Scientist: What surface does this nanobody cover on its target, a nuclear transport factor 2 family protein from Actinomycetes?

Colleague: A mostly helical patch, where a phenylalanine, a proline and leucines lie among acidic residues and a glycine-rich loop. The structures and binding effects we discuss are computed estimates that await experimental confirmation.

Scientist: The target sequence is: MTGCDAPTAAERAAATDTLTGLLHALDALDWAGARVYLADRLRTDYTELFGGEPAEQTGDELIAQWQGLLPGFTATQHLVGPALVQRRADGLRLETHVAGQHVVADAPGGQVWAVYGNYLVTLLPAGARYVITDLVLQLHFVNGNTDLPLLAAERATSDPRTPRAG

The starting nanobody is: QVQLVEYGGGSVQAGGYLRLSCVASGSGFVIWQNGWYRQAPGKERELVASILSTGRTNYADSVKGRFTISRDNAKNTVYLQMNSLKPEDTAVYYCAALAGEGRWKVYWGQGTQVTVSS

This is the structural model for those sequences.
Amino acid sequence: MTGCDAPTAAERAAATDTLTGLLHALDALDWAGARVYLADRLRTDYTELFGGEPAEQTGDELIAQWQGLLPGFTATQHLVGPALVQRRADGLRLETHVAGQHVVADAPGGQVWAVYGNYLVTLLPAGARYVITDLVLQLHFVNGNTDLPLLAAERATSDPRTPRAG
Amino acid sequence: QVQLVEYGGGSVQAGGYLRLSCVASGSGFVIWQNGWYRQAPGKERELVASILSTGRTNYADSVKGRFTISRDNAKNTVYLQMNSLKPEDTAVYYCAALAGEGRWKVYWGQGTQVTVSS
């Protein structure tokens, strides 16, 4: 990492809390809580996992995309490792390992689908917090039943799980 | 919206082969995962083969080694090559696609009958 100042401890904590906060909110289906961590417009790149092309979209559109998938799992849990954070001219850059566990109870072929990779995240200050402006999943591998996204996307419409209070 | 149409079903004797195709049409869609499902009378629908947009495939144990799923992106078409067919493969076969920008949806074809006689 050349040509950039090291981030302060506060900047490192804020960047890490932003991604971790987003992932906790997504696992809880707390859409309003998730939305606060997203810029009004951001770039997303999940092409290594799902194919297609990188997208530029609104934070609301990205929330709607997750609403079409995550409620179809019986449970999800996204764990991240310690982050590498760098200061850039236009904000902060964060890289961390992610392990996303996804369950559809009683799914034929196995009930677990797990995604392992890196999140590469760009964050800009927005008032007292940071918001994500670029979110990239760099895939290492998947494990388990790779049919679960197909099953969960259908279930998100026909039999979604209910968010739990608190 | 995505519309899926299956072709290639029919009757064949045990040990024979069939090739199913599923043509996707519509506008403004991105397909991330395709699947072939089958449903025999009185049984639950089961996924027999799937292919991700990355080219990664998966097969049910009952068809592994006999069925091959493939995809032709230029034609928006997914194929299921079914070899060494057995009477227990008799079912209605459905094409499925996980597609849609902004909201994830599964789209289904109408189904095509495959009958394998001894």

Numbering runs sequentially along each chain, without an antibody scheme. Each round makes swaps in the working design, the best binder so far.

The first changes valine 30 to isoleucine in the binding loop CDR1, plus leucine 98 to tryptophan and valine 106 to proline in CDR3. Val30 touches target Gly52, while Leu98 and Val106 share target Leu150 and Ala153, reaching Pro149 and Glu154 respectively. What happens?

Colleague: The variant scores far below the start, and the model cannot place it reliably. Tryptophan may crowd the helix, or proline may distort the loop, but their effects can't be separated.

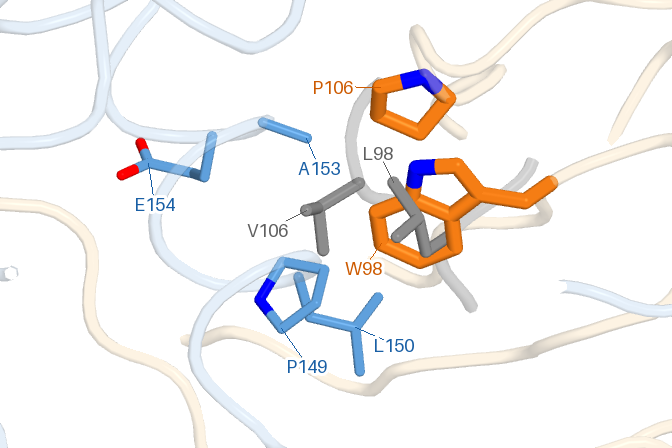
Leucine 98 to tryptophan and valine 106 to proline, old side chains gray and new orange, with target Pro149, Leu150, Ala153 and Glu154 in blue. Each close-up shows one of several predicted models, with close polar atoms joined by dashes; some don't hold up in repeat predictions, and the text doesn't count them.

Scientist: What about tryptophan 32 to methionine in CDR1, with leucine 98 to asparagine? Trp32 rests on target Phe50 and Gly51, and Leu98 on that same helix.

Colleague: The pair is predicted to be deleterious. Met32 keeps only Phe50. Asn98 hydrogen-bonds to the backbone of target Pro149 and still meets Leu150 and Ala153. Lost hydrophobic surface may outweigh the contacts gained here and elsewhere.

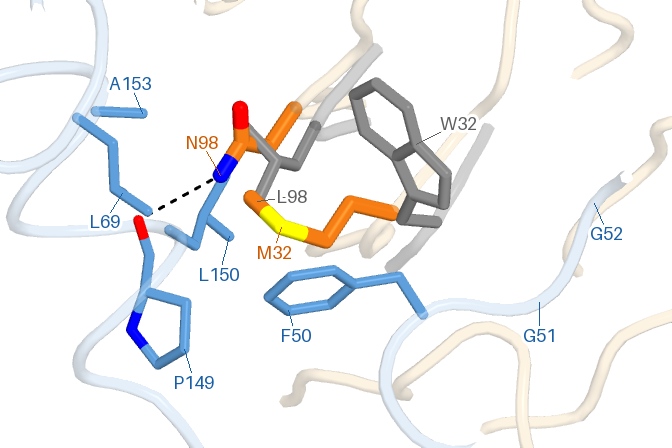
Tryptophan 32 to methionine and leucine 98 to asparagine, with target Phe50, Pro149 and Leu150.

Scientist: In CDR2, Ser53 only grazes target Phe50 and Gly51. How does serine 53 to leucine fare?

Colleague: The modelled interaction gets stronger, and this becomes the working design. Leu53 settles against Gly51. Glycine leaves its backbone accessible, and a larger nonpolar side chain probably covers it better.

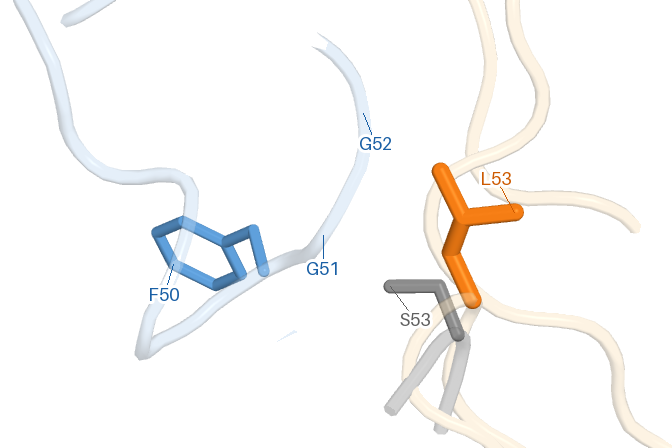
Serine 53 to leucine, beside target Phe50, Gly51 and Gly52.

Scientist: Next come glutamine 33 to phenylalanine and valine 106 to arginine. Gln33, in CDR1, hydrogen-bonds to the target backbone at Thr146 and Leu150, while Val106 lies against target Leu150, Ala153 and Glu154.

Colleague: That variant is much less likely to bind, by the model, and is dropped. No dependable arrangement emerges. A rigid ring or a long charged chain might fit poorly around Leu150.

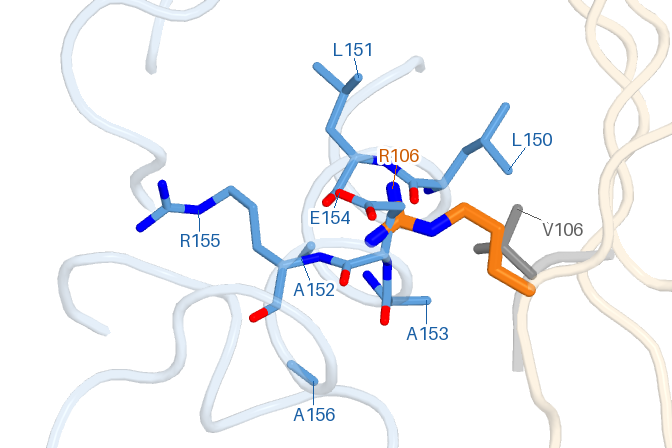
Valine 106 to arginine, overlaid on the earlier design's pose, with target Leu150, Ala153 and Glu154.

Scientist: And leucine 98 to isoleucine alone, where the leucine meets target Pro149, Leu150 and Ala153?

Colleague: It is predicted to be strongly deleterious, with no trustworthy placement, so Leu98 stays. Isoleucine is equally large but branches nearer the backbone, which suggests that shape matters here.

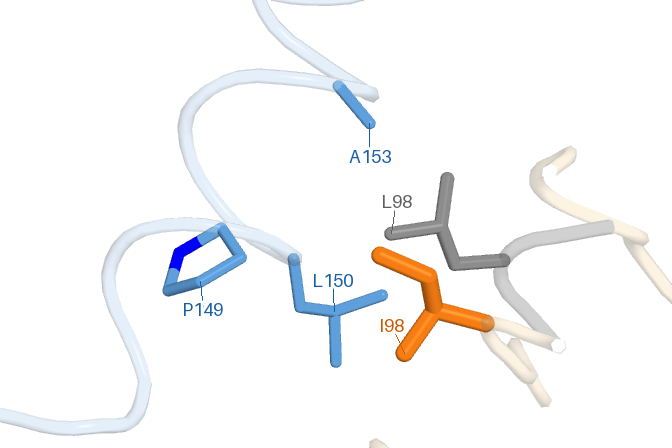
Leucine 98 to isoleucine, with target Pro149, Leu150 and Ala153.

Scientist: Take arginine 56 to leucine in CDR2 and arginine 103 to serine in CDR3. Arg56 contacts target Thr146, and Arg103 target Gln67 and Gly68.

Colleague: The modelled interaction gets much weaker, so both arginines remain. Leu56 finds no stable partner, Ser103 just brushes target Gln65, and binder Leu98 loses target Ala153. Shorter side chains may fail to bridge the gap, though neither swap is isolated.

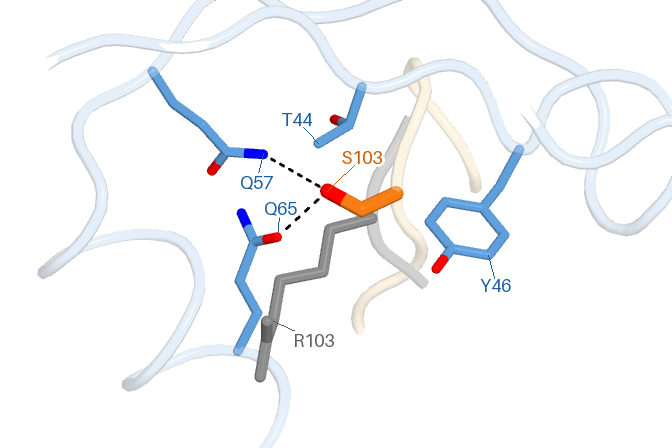
Arginine 103 to serine, the old binder overlaid on the new pose, with target Thr44, Tyr46, Gln57 and Gln65.

Scientist: What of valine 30 to histidine with tryptophan 32 to tyrosine? In the working design, Val30 has no consistent contact and Trp32 touches target Phe50.

Colleague: Together they are predicted to be beneficial, and both carry forward. His30 lies along target Gly51 and Gly52, hydrogen-bonding to the latter's backbone. Tyr32 spans target Phe50 and Pro149, and binder Leu47 gains target Leu151. Either new ring could be responsible.

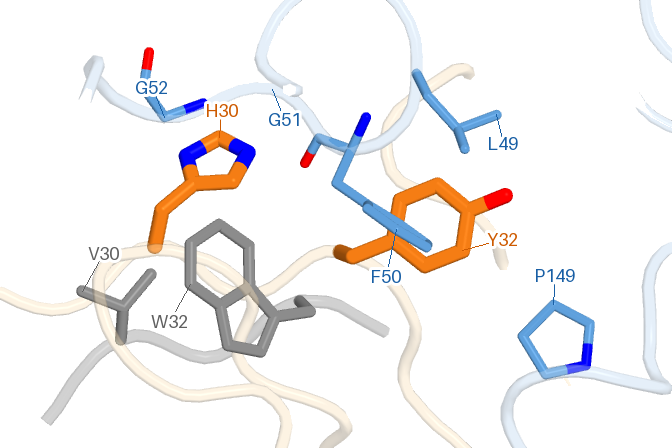
Valine 30 to histidine and tryptophan 32 to tyrosine, with target Phe50, Gly51, Gly52 and Pro149.

Scientist: Binder Leu53 now only skims target Phe50 and Gly51. What does leucine 53 to tryptophan do?

Colleague: It scores above the working design and replaces it. Trp53 covers target Leu49, Phe50 and Gly51 and hydrogen-bonds to the Leu49 backbone, although binder Leu47 loses target Leu151. A broad, flat ring probably suits this exposed stretch.

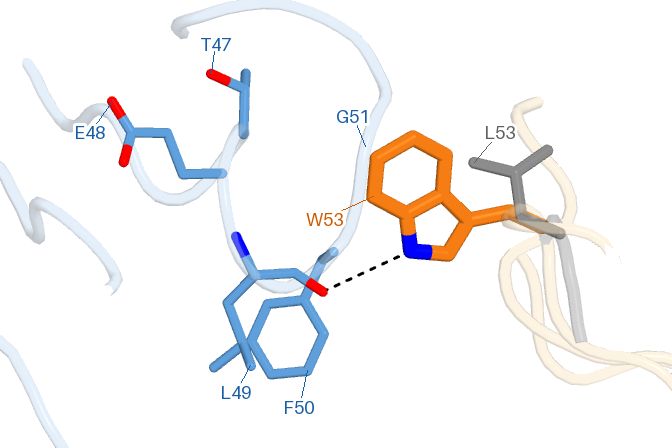
Leucine 53 to tryptophan, beside target Leu49, Phe50 and Gly51.

Scientist: Its CDR2 neighbour Thr54 makes no lasting target contact. How about threonine 54 to aspartate?

Colleague: By the model, that design is more likely to bind, so the swap is kept. Asp54 has no regular partner either. Binder Gln33 picks up a hydrogen bond to the backbone of target Leu150, but the contacts don't clearly explain the gain.

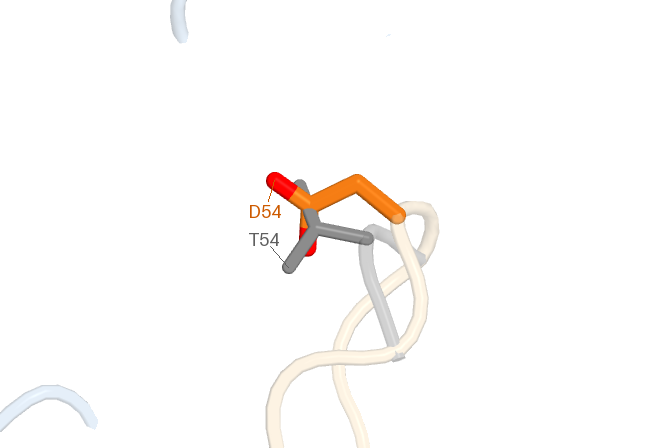
Threonine 54 to aspartate, with no target residue close enough to draw.

Scientist: Then glutamine 33 to leucine. Gln33 hydrogen-bonds to target Asp147 and the backbones of Thr146 and Leu150, and also leans on Leu150.

Colleague: The swap is predicted to be neutral, and Gln33 stays. Leu33 keeps only the nonpolar contact with Leu150. Binder Trp108 gains a hydrogen bond to target Glu154, while some contacts around target Leu150 and Asp147 disappear. Perhaps glutamine's bonds barely repay the cost of shedding water.

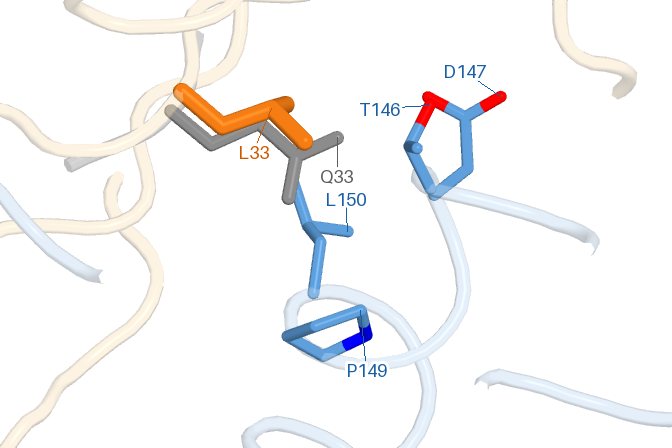
Glutamine 33 to leucine, with target Thr146, Asp147, Pro149 and Leu150.

Scientist: This round combines arginine 56 to glutamate, asparagine 58 to alanine and glycine 102 to lysine. In CDR2, Arg56 grazes target Val142 and Asn58 hydrogen-bonds to target Asp147. In CDR3, Gly102's backbone bonds to target Gln65.

Colleague: It scores about level, so nothing is adopted. Only glancing contacts remain: Glu56 with target Thr146, Ala58 with Asp147, and Lys102 with Glu61 and Gln65. The lost bonds may be worth little, or the swaps may offset each other.

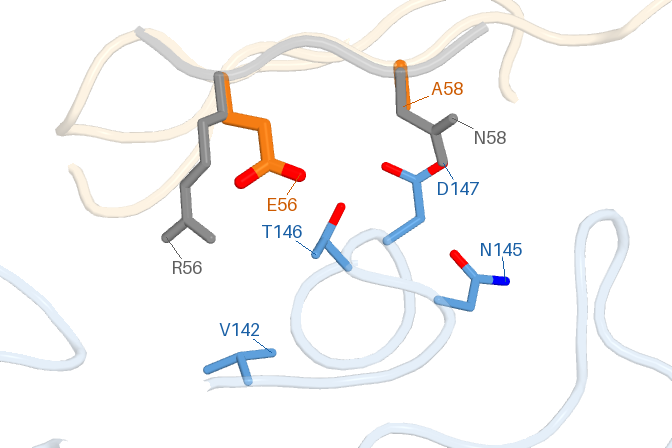
Arginine 56 to glutamate and asparagine 58 to alanine, with target Val142, Thr146 and Asp147.

Scientist: What about tryptophan 53 to phenylalanine, given that Trp53 covers target Leu49 through Gly51 and bonds to the backbone there?

Colleague: The modelled interaction hardly changes, and Trp53 is retained. Phe53 covers the same residues without the hydrogen bond, suggesting that the aromatic face does most of the work.

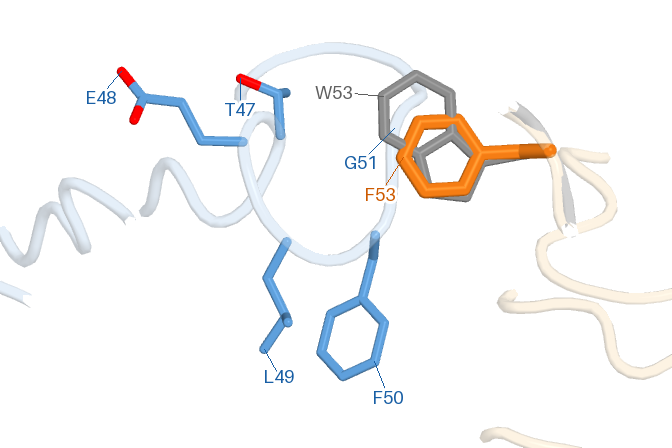
Tryptophan 53 to phenylalanine, beside target Leu49, Phe50 and Gly51.

Scientist: Suppose tryptophan 53 to phenylalanine comes with arginine 56 to lysine and lysine 105 to arginine. Trp53 sits as before, Arg56 brushes target Val142, and Lys105 in CDR3 has no steady partner.

Colleague: The combination is predicted to be neutral and is set aside. Phe53 again covers its patch, and neither Lys56 nor Arg105 holds the target. Swaps that conserve charge away from close contacts plausibly matter little.

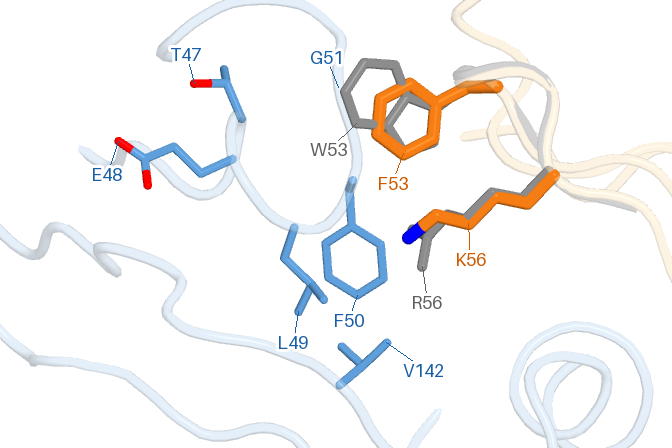
Tryptophan 53 to phenylalanine and arginine 56 to lysine, with target Leu49, Phe50, Gly51 and Val142.

Scientist: And glycine 102 to threonine, where the binder's backbone bonds to target Gln65?

Colleague: It is about as likely to bind, by the model, so glycine stays. Thr102 loses that bond and merely skims target Glu61, Ala64 and Gln65. The bond seems dispensable.

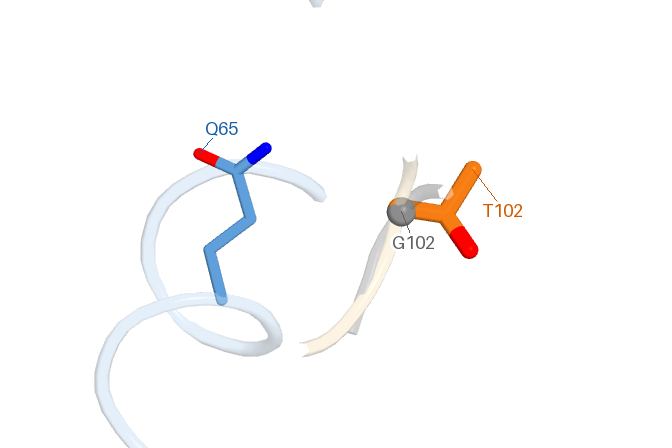
Glycine 102 to threonine, near target Gln65.

Scientist: Leucine 98 to isoleucine comes up on this working design too, with Leu98 still against target Pro149, Leu150 and Ala153. What happens here?

Colleague: It scores far below the working design. Ile98 keeps Leu150 and Ala153 but misses Pro149. Binder Arg103 loses target Ala64 and Gln67, although binder Asn58 gains a bond to target Thr146. Branching near the backbone may shift CDR3 as a whole.

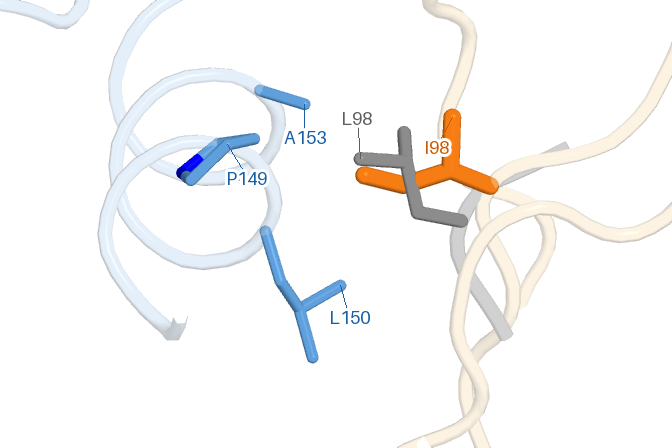
Leucine 98 to isoleucine, beside target Pro149, Leu150 and Ala153.

Scientist: How does glycine 102 to arginine fare, at that backbone contact with target Gln65?

Colleague: The prediction is neutral, leaving the working design as it is. Arg102 scarcely reaches target Glu61, Ala64 and Gln65, and binder Gln33 loses its bond to target Leu150. No salt bridge forms with Glu61, which may be why the charge adds nothing.

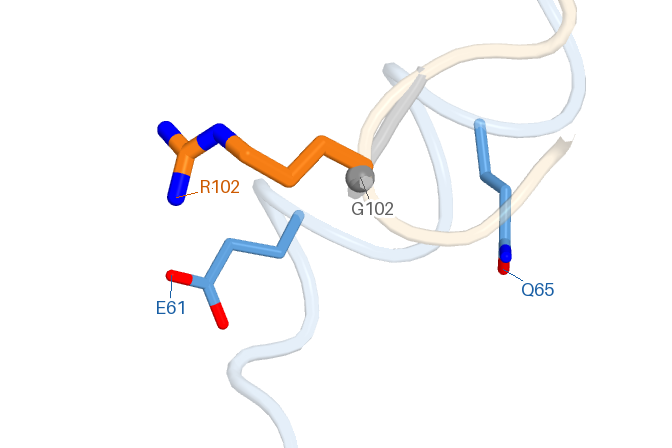
Glycine 102 to arginine, near target Glu61 and Gln65.

Scientist: Consider tyrosine 32 to phenylalanine, arginine 56 to asparagine and asparagine 58 to serine. Tyr32 spans target Phe50 and Pro149, Arg56 grazes target Val142, and Asn58 bonds to target Asp147.

Colleague: The modelled interaction holds steady, and none carries forward. Phe32 keeps both partners, Ser58 bonds to Asp147, and Asn56 brushes target Thr146, while binder Gln33 loses its Asp147 bond. The tyrosine's ring probably matters more than its hydroxyl.

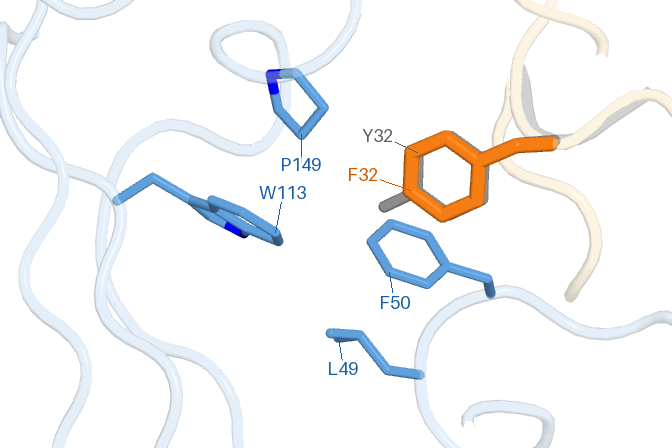
Tyrosine 32 to phenylalanine, with target Leu49, Phe50, Trp113 and Pro149.

Scientist: What about histidine 30 to tyrosine, glutamine 33 to methionine and glycine 100 to leucine? His30 lies on the target's glycine loop, bonding to the Phe50 and Gly52 backbones. Gln33 bonds to target Thr146, Asp147 and Leu150, and Gly100 in CDR3 has no stable contact.

Colleague: The set is predicted to be beneficial and is kept. Tyr30 preserves both bonds and also rests on Phe50, Met33 keeps only nonpolar contact with Leu150, and Leu100 reaches target Gln65. Target Glu154 gains a salt bridge with binder Arg45 and a hydrogen bond with binder Trp108, while binder Leu47, Asn58 and Leu98 lose some packing. More buried surface may explain the gain, but no single swap can take the credit.

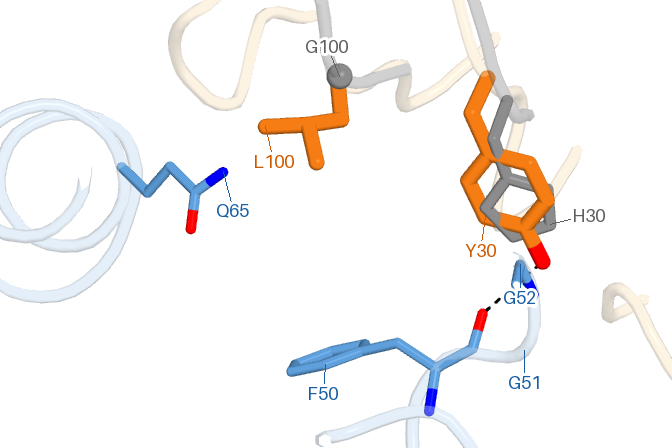
Histidine 30 to tyrosine and glycine 100 to leucine, with target Phe50, Gly51, Gly52 and Gln65.

Scientist: Which design is best overall?

Colleague: That one. It scores far above the start, with a confidently predicted interface, and carries Tyr30, Tyr32, Met33, Trp53, Asp54 and Leu100.

Its sequence is: QVQLVEYGGGSVQAGGYLRLSCVASGSGFYIYMNGWYRQAPGKERELVASILWDGRTNYADSVKGRFTISRDNAKNTVYLQMNSLKPEDTAVYYCAALALEGRWKVYWGQGTQVTVSS

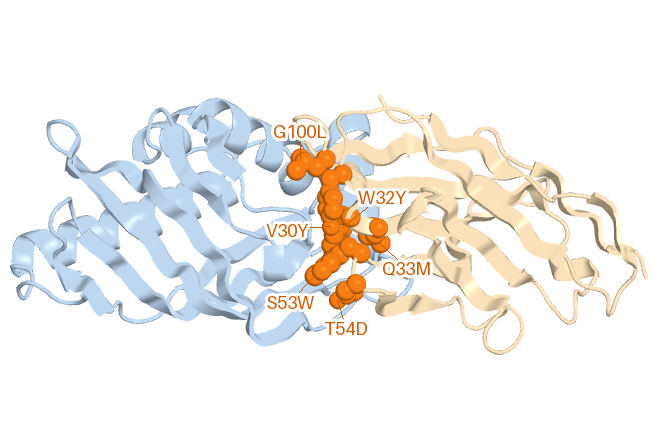
The whole final complex, target pale blue and binder pale orange, with side chains that differ from the start as orange spheres.

Scientist: So what does this target want from a binder?

Colleague: The predictions favor aromatic rings at binder positions 30, 32 and 53, gathered around target Phe50 and the glycine loop. The evidence is cleanest at 53, where tryptophan and phenylalanine both serve. Binder Trp104 also meets Phe50, though it is never varied.

Around target Leu150, they favor leucine at binder position 98, alongside Val106 and a glutamine, leucine or methionine at 33. In the final model, binder Ser50 and Asn58 supply polar partners for target Asp147, and binder Arg45 and Trp108 do so for target Glu154. Binder Arg103 and Leu100 meet the helix bearing target Gln65. Aspartate is favored at binder position 54 for unclear reasons, while 56, 58 and 102 accept several alternatives without gain.

Above all, the predictions favor avoiding isoleucine at 98. Tryptophan or asparagine there, proline or arginine at 106, phenylalanine at 33, methionine at 32 and serine at 103 also warrant caution, although each appears only alongside other swaps.